How does a small protein hold on to a surface made mostly of charged and polar side chains? Lysine and arginine offer salt bridges, but water competes for every one of them, and threonine and glutamine offer only modest patches of carbon to cover. That is the problem posed by our site on a Cro/CI family transcriptional regulator from Bacillaceae.

The target sequence is: MPVKNNIKQIRKERGIKQLKMAEDLQVTRQTFTAIENNKYNPSLELALKIVKYFDVPLQDVFILEEEEKK

We start from this 91-residue minibinder: GISEAEVEALAESYIRGSVEAFFKHEPGVSDEDIQEFTRILREFFRPRIDELQRVLSGLEDEDDRYEAIFLLYGDEAKALFREFLARKRAQ

This is the structural model for those sequences.
């Protein structure tokens, strides 16, 4: 199960275009779109690069479903 | 709206990006394999351009348009890729 994330929300709030962020992170646009839509998790390395790119705490970007009680 | 030519260009951009993404971590892939799968995806999208045009006409933002293609067809495109790889590995 992919970890829920706020990547699309944060990117849009900051006015960052999807293609630009994909290029900055050196991933394909298709891969980035899939991650934003929770189709699969990024690698640990990519997840850390995303957190660094936004300069926010990791828990602001990635959310474990179990923390929301099912 | 969006013209049919613009829809076709965006679909082509999506196809090329999907091919790049799908083959990125596949060892032993030839240029011929990439070309063959690209043709498969183009044939998949060809009858779907009218549907895509209707959906994209309701969207103005280019990122939202790209995402709409992904949400409509991404799972099927990935399934086609898995079938393609399975066929190649059976040979």

Every structure here, and every gain, loss or tie, is a computational estimate rather than a measurement.

The binder meets the target with two helices. From helix 1, Tyr14, Glu20 and Ala21 lie against the target's Thr28 and Gln30. Helix 3 and the loop before it present acidic residues to the target's lysines and arginines, along with two aromatic rings, Tyr66 and Phe70. We compare each variant with the working design, the best one so far, and keep its changes only if it does better.

G17A+F70I, applied to the starting binder, yields a far looser predicted binder, with no reliable placement on the target. Binder Gly17 sits at the edge of target Thr28 and Gln30, while Phe70 covers target Thr33, Ala34, Asn37 and Lys39. A branched isoleucine may not replace that broad ring, though the added methyl at 17 could also contribute.

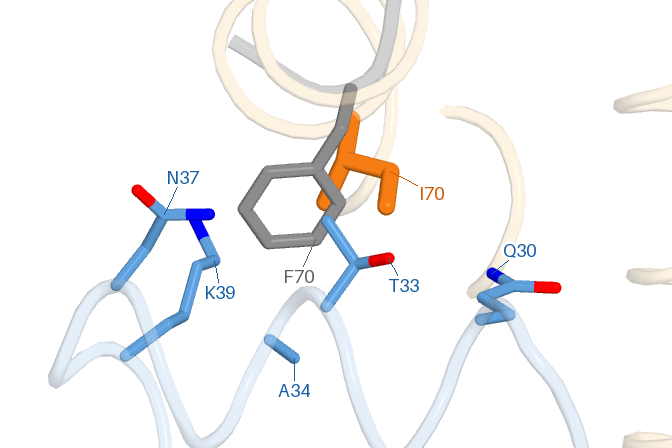
F70I beside target Gln30, Thr33, Ala34, Asn37 and Lys39, with the old side chain gray, the new one orange and the target's residues blue, as in all close-ups. Each close-up shows one of several predicted models, with close polar atoms joined by dashes; some don't hold up in repeat predictions, and the text doesn't count them.

For A21V+F22L, the prediction is unfavorable. Binder Ala21 touches both Thr28 and Gln30 of the target, whereas valine keeps only Gln30, and leucine at 22 gives up the phenylalanine's faint contact with Gln30. Elsewhere, binder Ser18 gains a hydrogen bond to Gln30 and Leu71 meets target Asn37, but these evidently do not compensate.

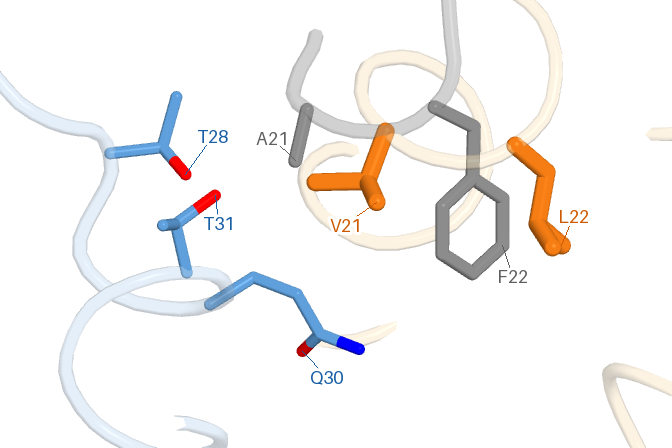
A21V+F22L near target Thr28, Gln30 and Thr31.

Against the target, the S18N+E62Q form is predicted to perform far worse than the working design, and its pose is uncertain. Binder Glu62 forms a salt bridge with target Arg29, and glutamine keeps the shape while removing the charge. That is a plausible cost, but Ser18 also grows larger right beside target Gln30.

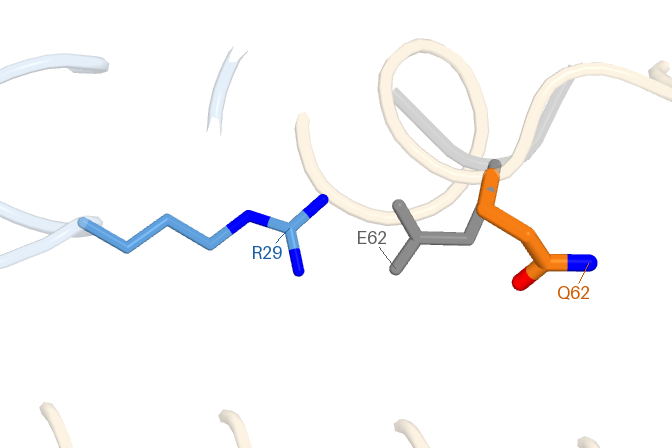
E62Q next to target Arg29.

E62D+L71E yields a much looser binder in the model, again without a dependable pose. Aspartate keeps the charge at 62 but is one carbon shorter, so it may struggle to reach target Arg29. Meanwhile, binder Leu71, which just grazes target Asn37, trades a hydrophobic side chain for a charged one. Either change could be responsible.

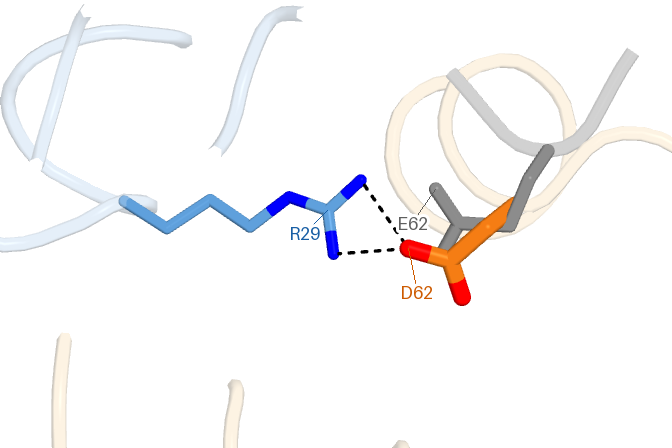
E62D with target Arg29.

For A21L+Y66D, the computed verdict is strongly unfavorable, and no convincing complex forms. Binder Tyr66 rests against target Arg29. You might expect aspartate to suit an arginine, but it surrenders the ring's flat surface and adds charge to an already acidic stretch. Leucine may also be too bulky where Ala21 meets target Thr28 and Gln30.

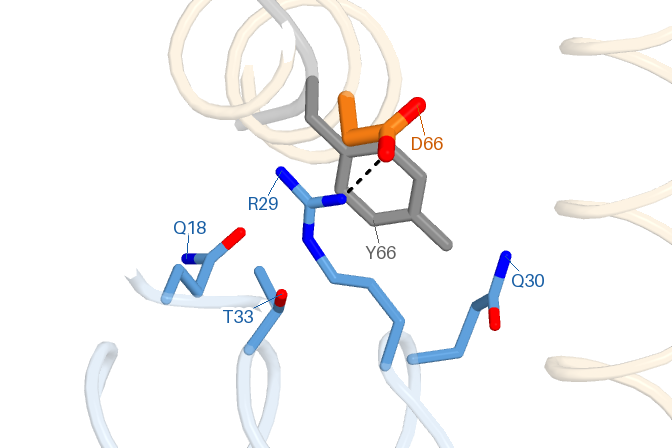
Y66D among target Gln18, Arg29, Gln30 and Thr33.

The D63E+E67L form is expected to perform far worse than the working design, and cannot be placed with confidence. Look at what binder Asp63 does: it pairs with target Arg11, Lys17 and Arg29 and hydrogen bonds to the backbone of Gln18. An extra carbon could put its carboxylate out of register with these partners. Leucine at 67, for its part, can make neither Glu67's salt bridge to target Lys8 nor its hydrogen bond to Asn37.

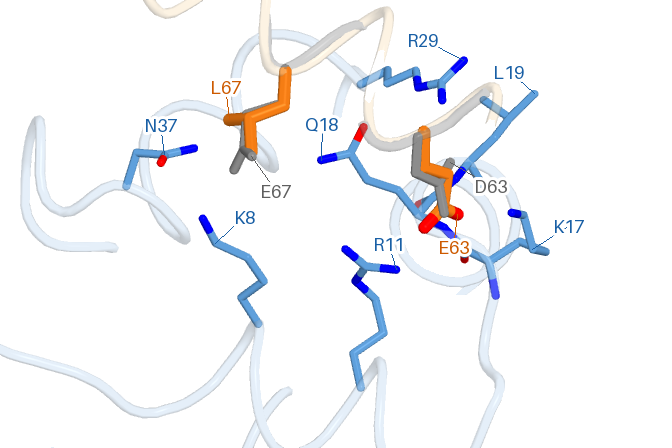
D63E+E67L laid onto the earlier design's pose, with target Lys8, Arg11, Lys17, Gln18, Arg29 and Asn37.

E20Q+A21T yields a binder predicted to be about equivalent to the working design. Glutamine at 20 lies against target Thr28 just as glutamate does, so that contact seems not to need a charge. Threonine at 21 exchanges alanine's packing against Thr28 and Gln30 for a hydrogen bond to Thr28, apparently an even trade. We keep the starting sequence.

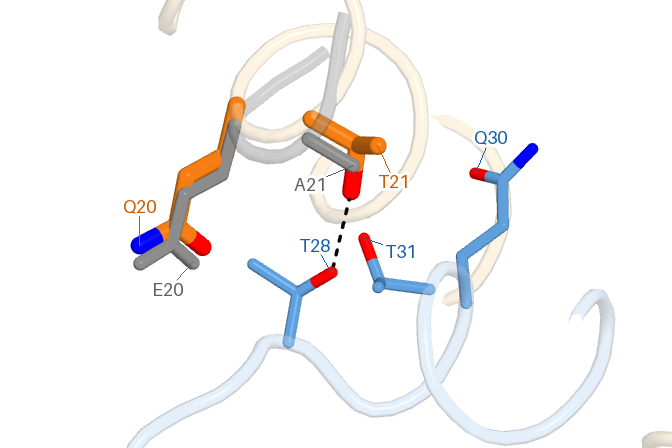
E20Q+A21T alongside target Thr28, Gln30 and Thr31.

For A21Y+F70S, the prediction is heavily unfavorable, with no trustworthy binding mode. A large ring replaces the methyl facing target Thr28 and Gln30, and a small hydroxyl-bearing side chain replaces the ring covering Thr33, Ala34, Asn37 and Lys39. We may be crowding one patch while uncovering the other.

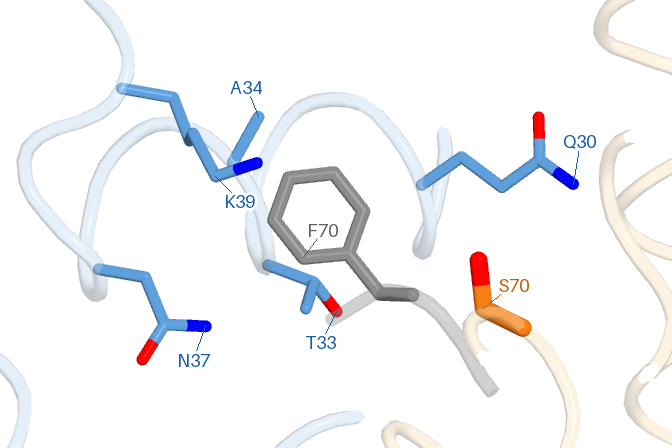
F70S facing target Gln30, Thr33, Ala34, Asn37 and Lys39.

In the model, the E20R+E67D form performs on a par with the working design. Arginine at 20 loses steady contact with target Thr28. Aspartate at 67 keeps the salt bridge to target Lys8 and hydrogen bonds to Gln18, Thr33 and Asn37, though it remains near the like charge of Glu36. Binder Ser18 and Leu71 also pick up target Gln30 and Asn37, respectively. Gains and losses may cancel, and neither change is kept.

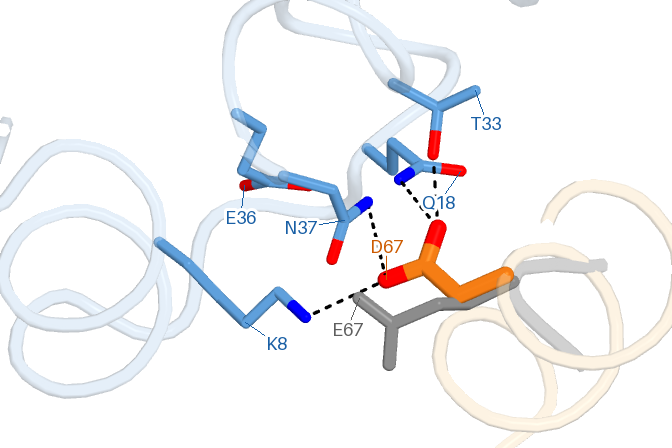
E67D with target Lys8, Gln18, Thr33, Glu36 and Asn37.

Y14W+D63N yields a far looser predicted binder whose position is unresolved. Asparagine is nearly the size of Asp63, but a neutral amide cannot form salt bridges with target Arg11, Lys17 and Arg29. That is the likelier explanation, although tryptophan could also disturb the place where binder Tyr14 leans on target Gln30.

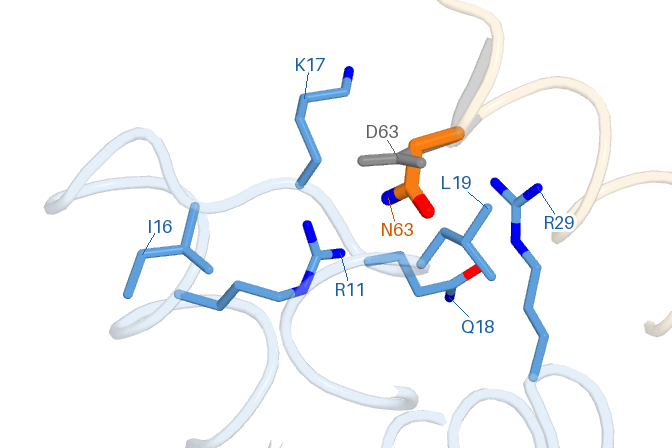
D63N laid onto the earlier design's pose, near target Arg11, Lys17, Gln18 and Arg29.

For G17S+Y66W, the prediction is favorable. Where glycine only brushes the target, Ser17 makes hydrogen bonds to the backbone of Arg29 and Gln30. Trp66 keeps tyrosine's contact with Arg29 and extends to target Thr33, both packing against it and hydrogen bonding to it. Binder Glu67 loses its packing against target Asn37, but the pair comes out ahead, plausibly because both new side chains find polar partners. We cannot divide the credit, and both changes enter the working design.

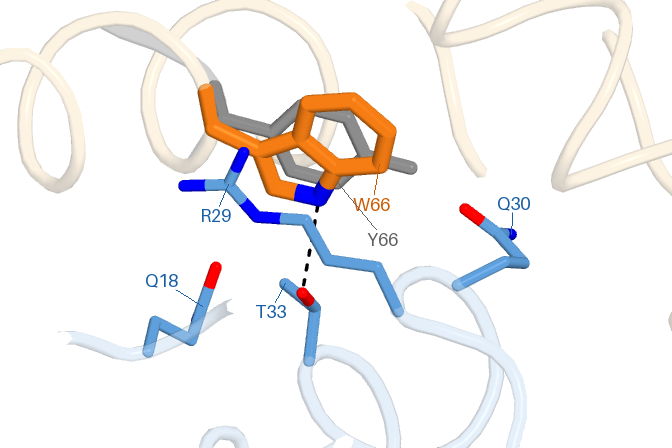
Y66W beside target Gln18, Arg29, Gln30 and Thr33.

The F22H+W66F form is predicted to perform worse than this new working design. Histidine at 22 skims target Gln30 much as phenylalanine does. Phe66 touches target Arg29, Gln30 and Thr33, but has no donor for the hydrogen bond to Thr33. Binder Tyr14 and Glu67 gain some packing, while Phe70 loses target Asn37 and Asp75 loses its salt bridge to target Lys39. The result suggests that the indole offers more than hydrophobic surface, though the histidine may share the blame.

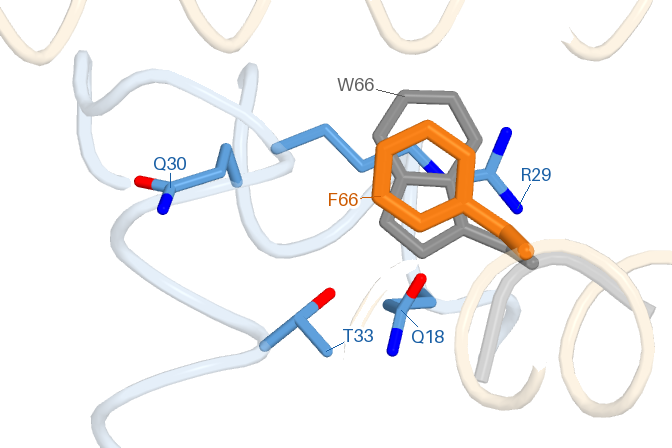
W66F with target Gln18, Arg29, Gln30 and Thr33.

E67D+F70T yields a much looser binder in the calculation. Asp67 retains target Lys8 and hydrogen bonds to Gln18 and Asn37, but Thr70 only grazes Thr33 and Lys39, abandoning most of the patch that phenylalanine covers. Binder Ser17 also loses its bond to the target's Arg29 backbone. Since E67D appears earlier in a variant that ties, suspicion falls mainly on the missing ring.

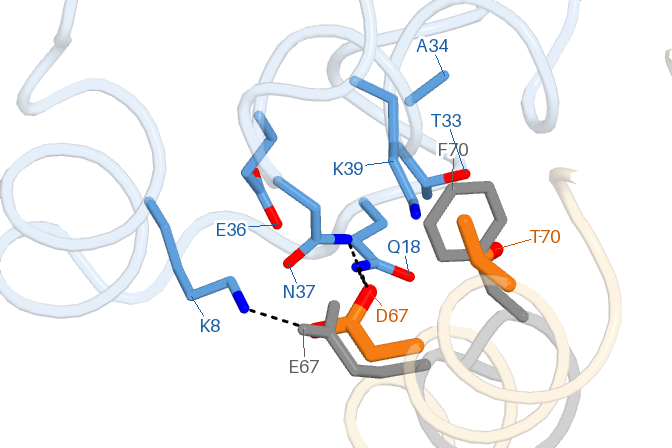
E67D+F70T among target Lys8, Gln18, Thr33, Ala34, Glu36, Asn37 and Lys39.

For A11V+S13E, the computed verdict is favorable. Neither of these helix 1 positions makes steady contact with the target, before or after. The one contact gained is nearby, where binder Tyr14 settles against target Gln30. The changes may subtly adjust how the helix sits, but the contacts do not really explain the improvement. We carry both forward.

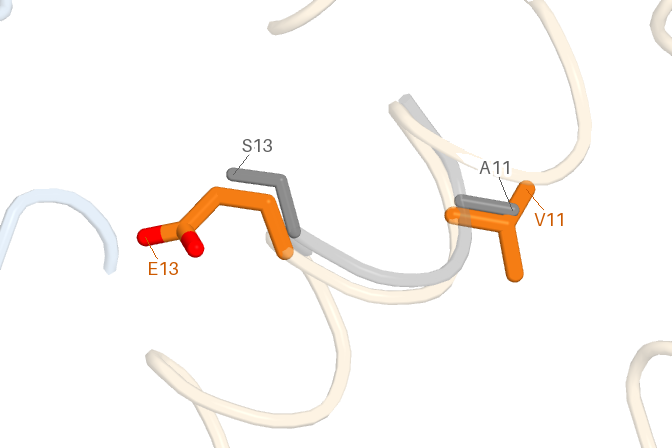
A11V+S13E, with no target residue close enough to be drawn.

The F22Y+E62F form is expected to perform far worse than the working design, and has no credible pose. Phenylalanine at 62 removes the salt bridge to target Arg29 and puts a hydrophobic ring among charges. Tyrosine at 22 adds only a hydroxyl at the fringe of target Gln30, although we cannot assume that is harmless.

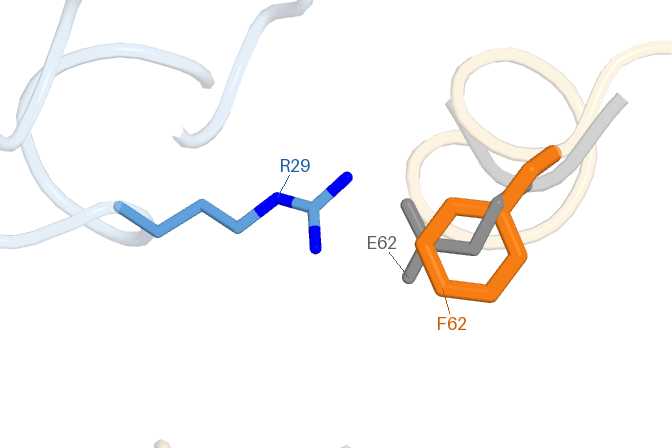
E62F next to target Arg29.

E62S+E67D yields a looser predicted binder. Ser62 makes only glancing contact with target Lys17 and Arg29, so the salt bridge is gone. Asp67 holds target Lys8 and adds a hydrogen bond to Gln18, while binder Ser17 again loses the Arg29 backbone. Every variant that replaces Glu62 falls behind, which suggests that both its charge and its reach matter.

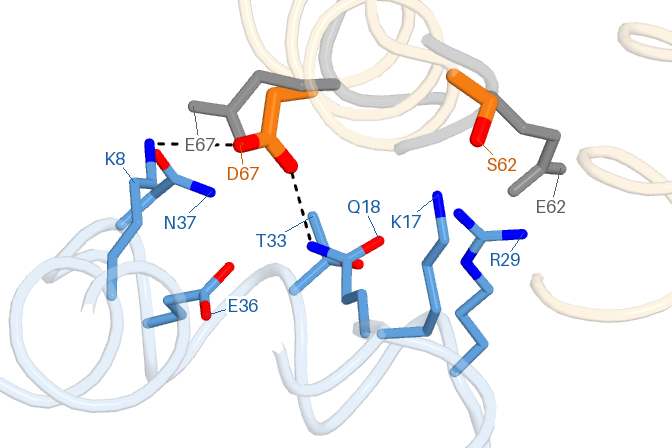
E62S+E67D with target Lys8, Lys17, Gln18, Arg29, Thr33, Glu36 and Asn37.

For E20K+D63Y, the prediction is strongly unfavorable, and the model finds no secure placement. Lysine reverses the charge beside target Thr28, but arginine is tolerated there in an earlier variant. The more probable cause is tyrosine at 63, a bulky neutral ring where aspartate gathers target Arg11, Lys17 and Arg29.

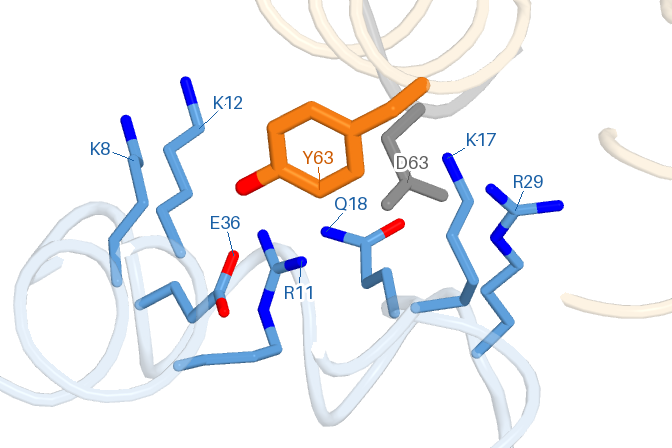
D63Y laid onto the earlier design's pose, with target Arg11, Lys17, Gln18 and Arg29 among the residues drawn.

The best design, then, carries A11V+S13E+G17S+Y66W. It is predicted to bind far better than the start, with a confidently modelled interface.

Its sequence is: GISEAEVEALVEEYIRSSVEAFFKHEPGVSDEDIQEFTRILREFFRPRIDELQRVLSGLEDEDDRWEAIFLLYGDEAKALFREFLARKRAQ

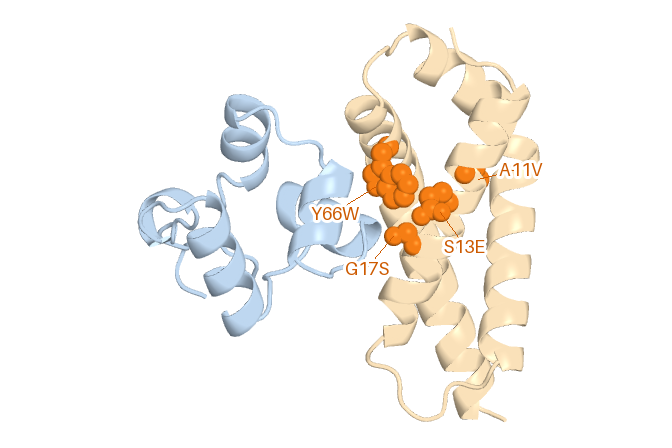
The final complex, with the target pale blue, the binder pale orange and the side chains that differ from the start as orange spheres.

So what does this target want? Remembering that all our changes come in pairs, the predictions favor acids of the right length facing its basic residues: Asp63 for target Arg11, Lys17 and Arg29, Glu62 for Arg29, and either glutamate or aspartate at 67 for Lys8. Binder Asp61, Asp64 and Asp75 add salt bridges to target Lys17, Lys12 and Lys39, though we never vary them. The predictions also favor two rings, Trp66 lying against target Arg29 and hydrogen bonding to Thr33, and Phe70 covering Thr33, Ala34, Asn37 and Lys39.

On helix 1, they favor serine at 17 to reach the target's backbone, Tyr14 and Ser18 against Gln30, and alanine or threonine at 21, while position 20 is more forgiving. Val11 and Glu13 appear to help as a pair, without steady contacts of their own. The models argue against neutralizing or resizing the acids at 62 and 63, shrinking the rings at 66 and 70, and putting a bulky side chain at 21.